Mutating a minibinder against a DUF4177 domain-containing protein

The target, a DUF4177 domain-containing protein from Paracoccaceae: MRFEYSVIPAPTRTEKSREAKTPTDRFALTLTAELNRMAAEGWEYLRADVLPSEERSGLTGRATVYHNVLVFRRPQAADPEVKRLPQPEATPAPVTTATATAPDPA

The starting minibinder, 84 residues long: SLPPVPPAALRGYRPEGPRVVRLPDGSYVAFMYFSRRDGDEEVFFVILTRYFDSPRAAFDQLLRRTVDPADRAAIRRFIRRNGF

Folding the sequences together gives this model.
């Protein structure tokens, strides 16, 4: 089984909510909404990663920037579905496609 | 297993506490939420887990990803306080 993968930044901001009492609860709502939005497009949440990158800082400096990302997968369409009508699929949320075996669940 | 989040990624952040989220399929994701100010804005960082069949399994991975002893203690206290 081949999968495609999507890697997106984890939310760094929360939506305003009069119902959530704390910033942490507002973030939980924001995260839940993000995961559900991806799931509606067939994406399975796998994990989050914190990935370093070395970036230029100012004219001469270098800094490690830590990217907090969410990793998703969904099956590629491996079998022909010749009877399927065209689906009006909007461009999915940012998609990074890769041909890879599924990640280890552990 | 996921690697621990490097302490450098959390420099300048204040811990806000752990939580667990139940996904539509009934699985759980745990996280430790952090914030800091950047000018007039509040910026967030989270230590997240994969999804698990129980909250306790999610918190166990959260503990493995969390290095700071005070943050680990806060997670363990939350687990006890909420009966996970």
């Amino acid at each position: 089984m081949r999968f495609e993968y999507s890697v997106i930044p984890a939310p760094t901001r929360t939506e305003k909510s009069r119902e959530a009492k704390t910033p942490t609860d507002r973030f939980a709502l924001t995260l839940t909404a993000e995961l559900n939005r991806m799931a509606a497009e067939g994406w399975e949440y796998l994990r989050a990663d914190v990935l370093p990158s070395e970036e230029r800082s100012g004219l001469t400096g270098r800094a490690t920037v830590y990217h907090n990302v969410l990793v998703f997968r969904r099956p590629q369409a491996a079998d022909p579905e010749v009877k399927r009508l065209p689906q009006p699929e909007a461009t999915p949320a940012p998609v990074t496609t890769a041909t890879a075996t599924a990640p280890d669940p552990a | 297993s996921l690697p621990p989040v490097p302490p450098a990624a959390l420099r300048g952040y204040r811990p806000e506490g752990p939580r667990v989220v139940r996904l539509p399929d009934g699985s759980y994701v745990a996280f430790m939420y952090f914030s800091r100010r950047d000018g007039d804005e509040e910026v967030f960082f989270v230590i997240l887990t994969r999804y698990f069949d129980s909250p306790r399994a999610a918190f166990d991975q959260l503990l493995r990803r969390t290095v700071d002893p005070a943050d680990r203690a806060a997670i363990r206290r939350f687990i006890r306080r909420n009966g996970f």

The site spans a target helix bearing Pro23, Phe27 and Leu31, strands bearing Tyr45, Ala48, Val50 and Asn68, and a loop around Thr12. The binder meets it mainly with three strands and nearby loops. All structures and outcomes here are computed predictions, not measurements. Each round mutates the parent, meaning the best design so far, and only an improvement replaces it.

1. Given F45Y, the variant is expected to fall short of the parent in binding the target. The binder's Phe45, on strand 3, rests against target Val50 and Asn68. Tyrosine adds only a hydroxyl, which may be hard to accommodate there, but the variant has no reliable pose to confirm this.

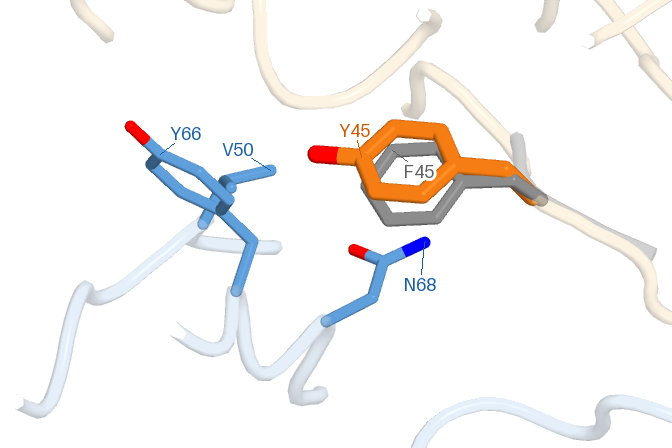
F45Y laid onto the parent's pose, with the old side chain gray, the new one orange, and target Val50, Tyr66 and Asn68 blue. Each close-up shows one of several predicted models, with close polar atoms joined by dashes; the text follows the consensus of the predictions, so the two can differ.

2. Introduced into the binder, V5L+V21I lowers predicted affinity. Val5, in a loop, touches target Val50, while Val21, on strand 1, touches target Ala28. Both mutations add bulk and might crowd a snug fit, though the variant cannot be placed with confidence.

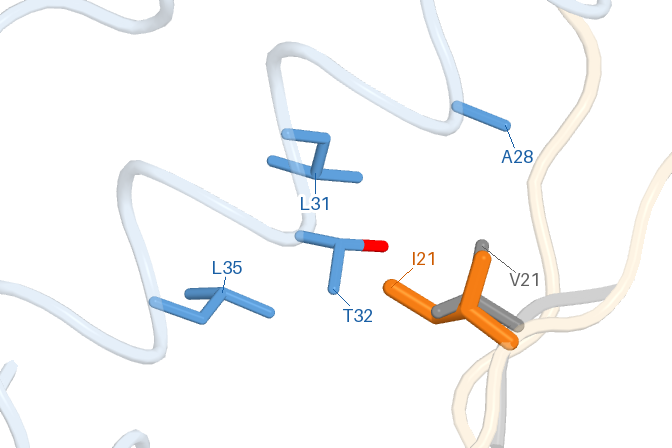
V21I beside target Ala28, Leu31, Thr32 and Leu35.

3. Y33E+L48F is predicted to make the binder bind worse. Tyr33, on strand 2, covers target Pro23, Thr24 and Phe27, and Leu48, on strand 3, meets target Ala48. No dependable pose emerges. Either a charge on a largely nonpolar patch or an oversized ring could be responsible.

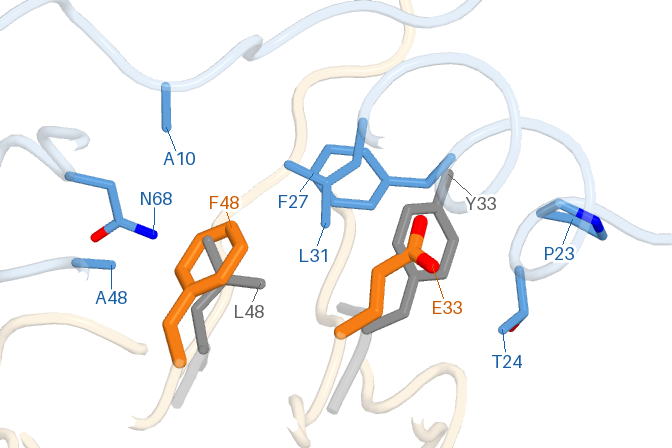
Y33E+L48F among target Pro23, Thr24, Phe27, Leu31 and Ala48.

4. Given L48V, the variant is expected to bind about as well as the parent. Valine keeps leucine's contact with target Ala48, suggesting that a smaller aliphatic side chain suffices. With no gain, Leu48 stays.

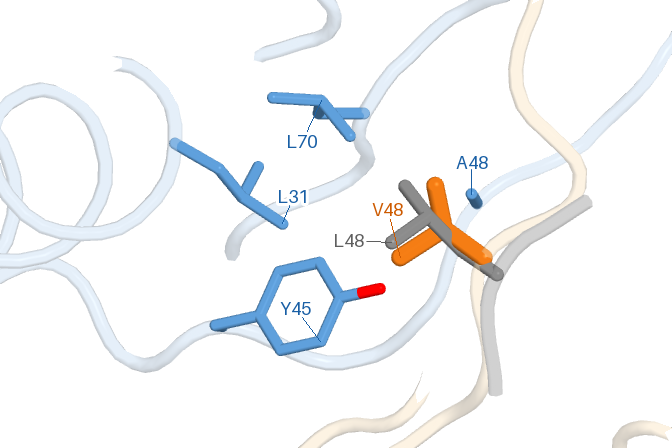
L48V near target Leu31, Tyr45, Ala48 and Leu70.

5. With V46I+R65F, computed affinity is compromised. Val46, on strand 3, lies against target Phe27 and makes a backbone hydrogen bond to target Asn68. Arg65, on the binder's first helix, hydrogen-bonds to the backbone of target Ala48, which a phenylalanine side chain cannot do. That loss is a plausible cause, but the new pose is uncertain and isoleucine may contribute.

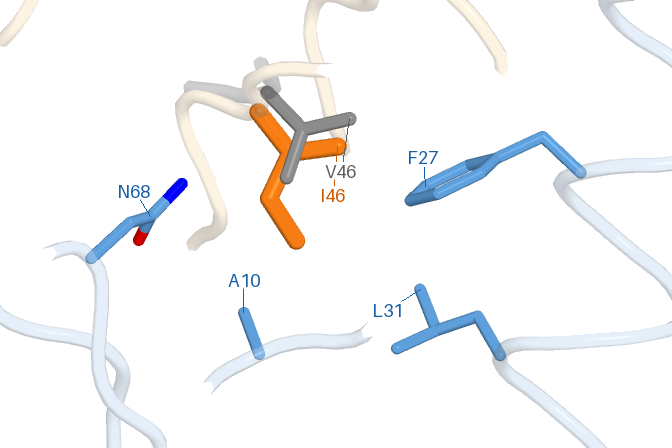
V46I with target Ala10, Phe27, Leu31 and Asn68.

6. R19N+V46P makes the binder bind better in the prediction. On strand 1, Arg19 contacts target Thr22 and Thr24 and forms a salt bridge with Asp25; asparagine instead hydrogen-bonds to that aspartate. Pro46 keeps valine's contact with target Phe27 and the backbone bond to Asn68, since proline's carbonyl can still accept one. Its ring may also stiffen the strand. Elsewhere, binder Glu16, Leu48 and Tyr51 gain packing while Pro24 and Arg50 each lose an interaction. Neither mutation can be credited alone, and both are carried forward.

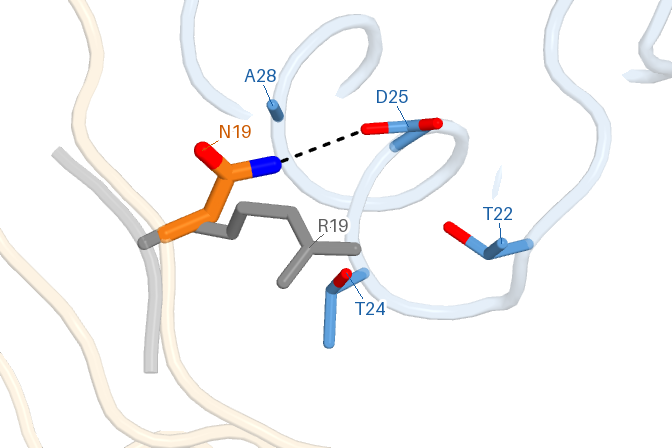
R19N beside target Thr22, Thr24, Asp25 and Ala28.

7. Given F31Y+Y33F, the variant is expected to roughly equal the parent. Both rings sit on strand 2, facing the target helix. Tyr31 adds hydrogen bonds to the backbone of target Thr24 and Ala28, and Phe33 keeps the old packing. The new bonds may only repay the cost of taking a hydroxyl out of water.

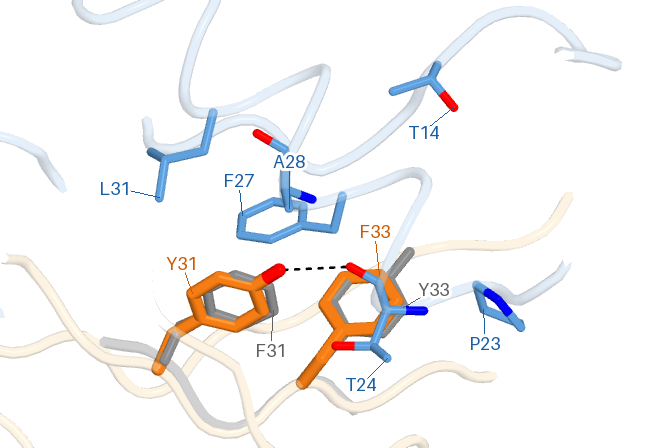
F31Y+Y33F against target Pro23, Thr24, Phe27, Ala28 and Leu31.

8. Introducing L23V+L48H sharply reduces predicted affinity. In the parent, Leu23 on strand 1 reaches target Leu35, and Leu48 contacts target Leu31 and Ala48. Polar histidine probably suits that hydrophobic spot poorly, and valine has less reach, but no trustworthy pose is available to check either idea.

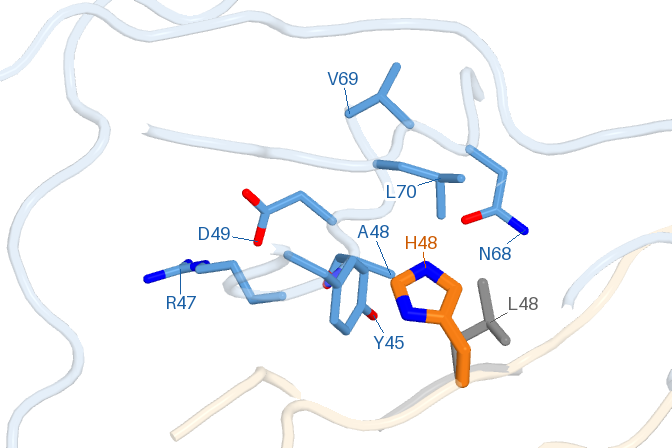
L48H laid onto the parent's pose, near target Tyr45, Ala48, Asn68 and Leu70.

9. E16Q+R50I is predicted to make binding far worse. Glu16, on strand 1, leans on target Pro23, and the binder's loop residue Arg50 lies along target Arg47. Both mutations remove a charge, and isoleucine branches close to the backbone. The variant's placement is unresolved, and the old contacts do not explain so large a drop.

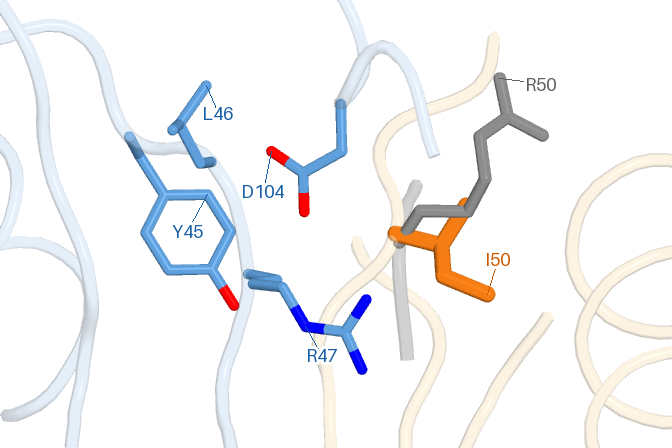
R50I near target Tyr45, Leu46, Arg47 and Asp104.

10. With N19E+P24A, the variant is expected to bind less well than the parent. Binder Asn19 hydrogen-bonds to target Asp25, whereas glutamate brings a like charge close to it, so repulsion is a likely cause. Binder loop position 24 only grazes the target either way.

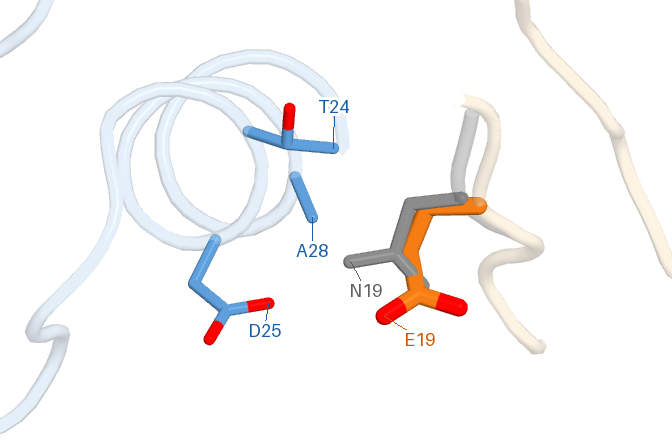
N19E beside target Thr24, Asp25 and Ala28.

11. P18Q leaves computed affinity about the same. Either residue at this strand 1 position merely brushes target Thr24. Binder Glu16 and Gly17 gain backbone hydrogen bonds to that threonine, while Asn19 loses its bond to target Asp25 and some packing slips elsewhere. These changes may cancel.

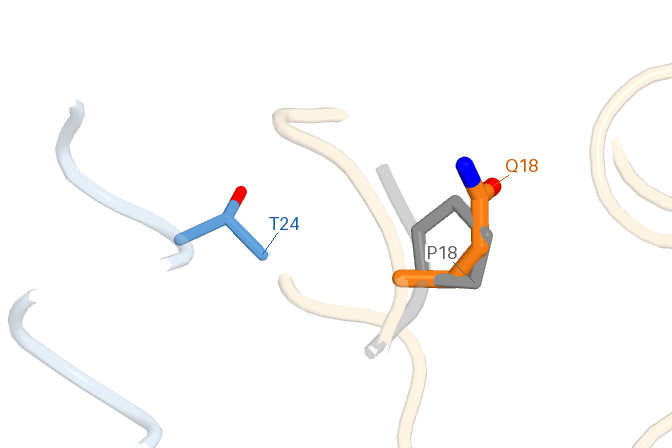
P18Q next to target Thr24.

12. A9Q+F44W makes modelled binding far worse. The binder's loop residue Ala9 sits against target Tyr66. Phe44, on strand 3, pairs backbone to backbone with target Thr12 and lies across Thr12, Arg13 and Thr14. Larger side chains could disrupt either fit, although the variant yields no convincing pose.

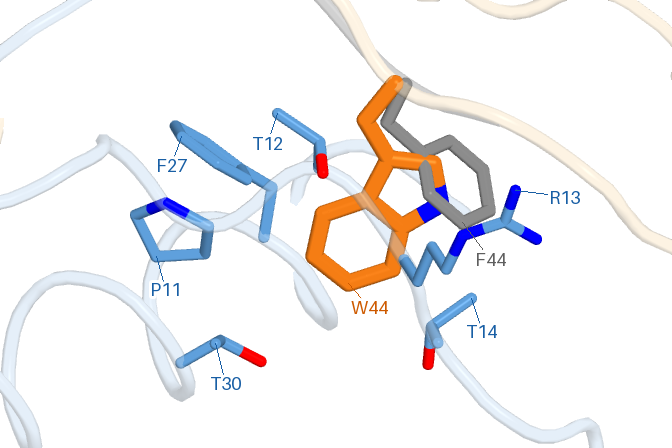
F44W among target Pro11, Thr12, Arg13, Thr14 and Phe27.

13. Given F45L, binding is expected to fall below the parent's. Leucine loses the ring's contact with target Val50 and scarcely reaches Asn68. Together with round 1, this suggests that the position needs a ring's reach without an added hydroxyl.

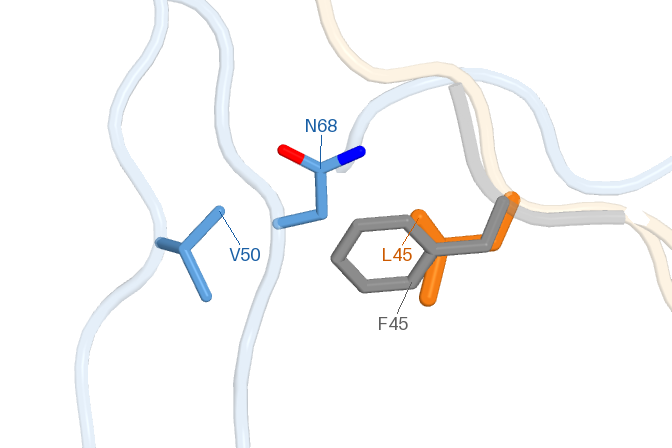
F45L beside target Val50 and Asn68.

14. Introduced into the binder, S1A weakens predicted affinity. The N-terminal serine only skims target Asp104 and Pro105, and alanine makes no lasting contact. Such marginal contacts do not explain the result.

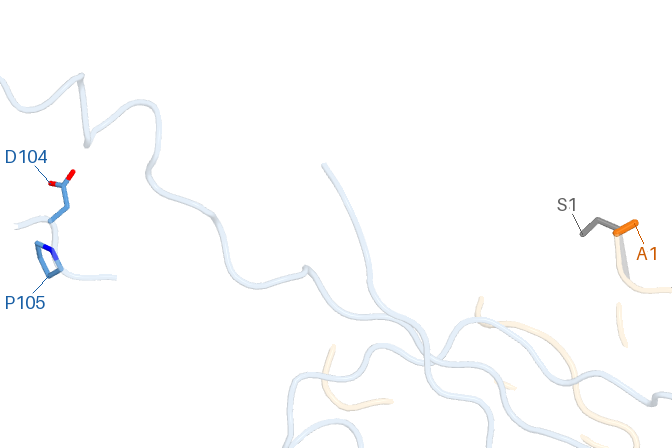
S1A with target Asp104 and Pro105.

15. F31I+F45V is predicted to make the binder bind far worse. Its Phe31 covers target Thr24, Phe27 and Ala28, and its Phe45 covers target Val50 and Asn68. The variant has no reliable pose, but smaller, branched residues probably leave both patches underfilled. The share due to each is unknown.

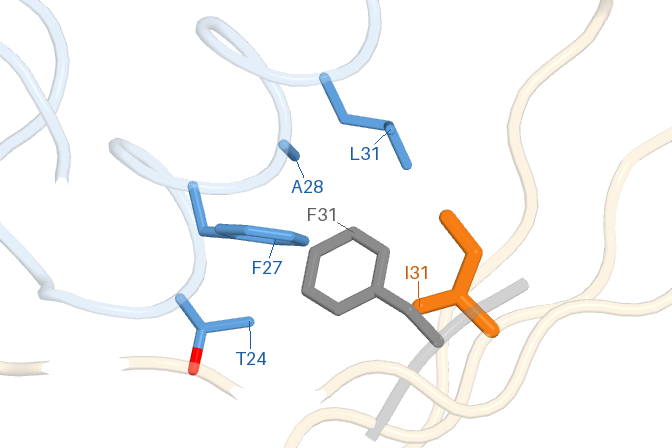
F31I against target Thr24, Phe27, Ala28 and Leu31.

16. Given R50E+Y51A, the variant is expected to surpass the parent in binding. Glu50 keeps the loop's contact with target Arg47 and replaces a like charge with an opposite one, which plausibly helps, though no salt bridge appears. Ala51 gives up tyrosine's hydrogen bond to target Glu44 and most of its contact with Tyr45 and Leu46. The effects cannot be separated, and both mutations enter the parent.

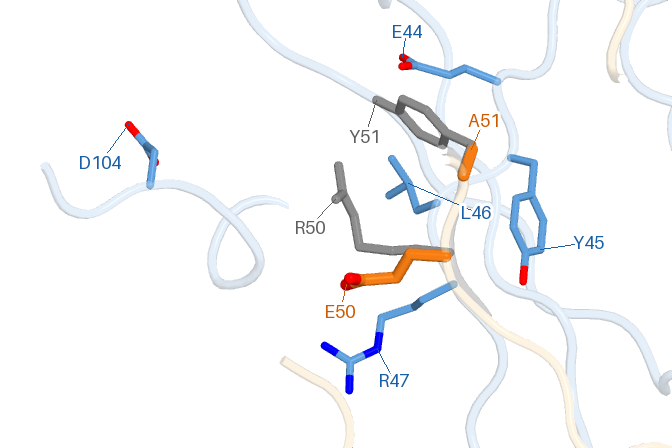
R50E+Y51A near target Glu44, Tyr45, Leu46 and Arg47.

17. With A9T+L48S, computed affinity falls steeply. Thr9 still meets target Tyr66, though neighbouring binder Ala8 loses that contact. Ser48 no longer reaches target Leu31 and hardly touches Ala48. Lost hydrophobic packing is the likelier cause, consistent with valine being tolerated in round 4, but threonine may add to it.

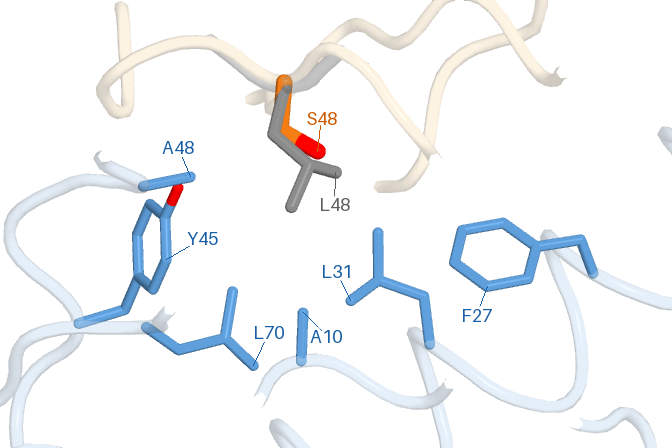
L48S among target Phe27, Leu31, Tyr45, Ala48 and Leu70.

18. Y33L makes the binder bind far better in the prediction. Leucine retains tyrosine's contacts with target Pro23, Thr24 and Phe27. The gains are at its neighbours: binder Phe44 now reaches target Pro23 and Phe27, and binder Phe31 reaches target Leu31. A compact hydrophobic residue seems to let those rings settle closer. This mutation acts alone, so it earns the credit, and it is carried forward.

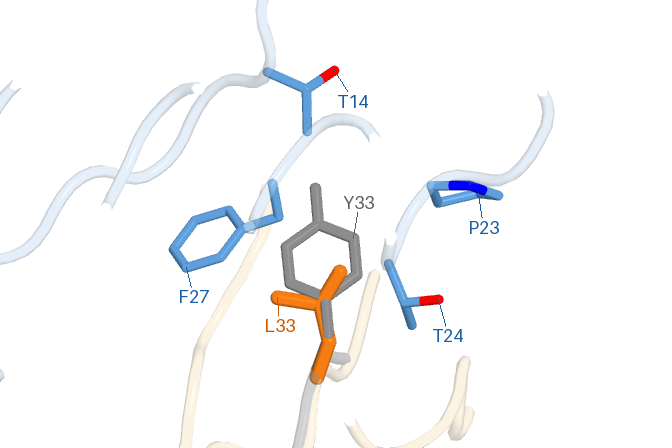
Y33L beside target Thr14, Pro23, Thr24 and Phe27.

19. Given P24Y+V29I, the variant is expected to bind much like the parent. Tyr24 gains contact with target Ala39, and Ile29, on strand 2, meets target Tyr45 as valine does. However, binder Leu23 loses target Tyr45 and binder Phe31 loses target Leu31, perhaps offsetting the gain. The parent stays.

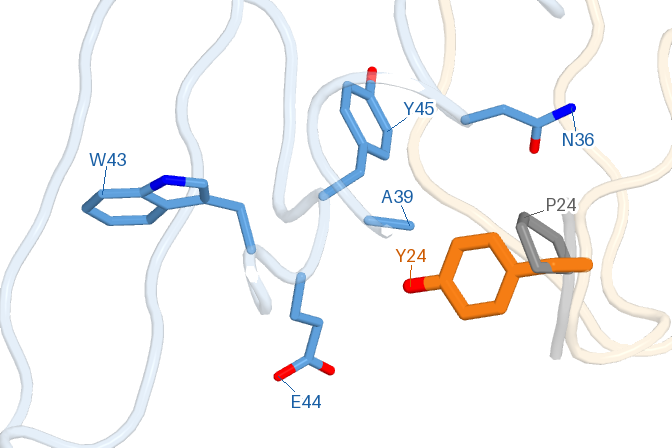
P24Y near target Asn36, Ala39, Trp43 and Tyr45.

The best design overall carries R19N+Y33L+V46P+R50E+Y51A and is predicted to bind far better than the start: SLPPVPPAALRGYRPEGPNVVRLPDGSYVAFMLFSRRDGDEEVFFPILTEAFDSPRAAFDQLLRRTVDPADRAAIRRFIRRNGF

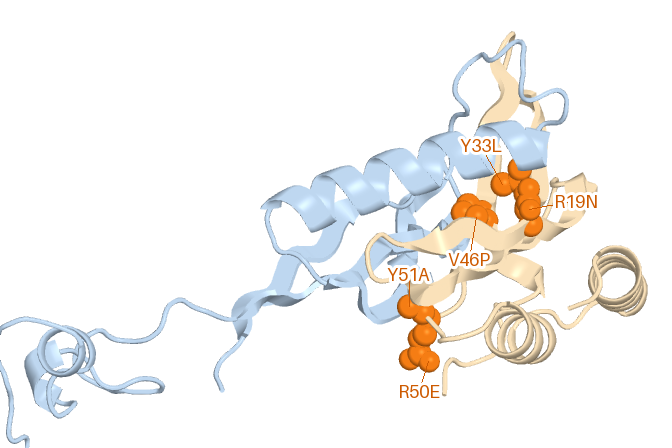
The whole final complex, with the target pale blue, the binder pale orange, and side chains that differ from the start as orange spheres.

The predictions favor a closely fitted hydrophobic face against the target's helix and strands. On the binder, this means leucine rather than a ring at 33, phenylalanine at 44 and 45, phenylalanine or tyrosine at 31, and leucine or valine at 48. The evidence is cleanest at 33 and 45, where single mutations change the outcome. Strand 3 also keeps its backbone hydrogen bonds, from Phe44 to target Thr12 and from Pro46 to target Asn68.

Around that face, the predictions favor a neutral hydrogen-bonding residue at binder position 19, beside target Asp25, and glutamate at 50, beside target Arg47, with alanine at 51. These preferences rest on paired mutations, as do the warnings against an acid at 19 or 33, a polar residue at 48, and extra bulk at 5, 9, 21 or 44. Above all, the predictions favor side chains sized to pack well with their neighbours, since an extra hydrogen bond or edge contact need not improve binding.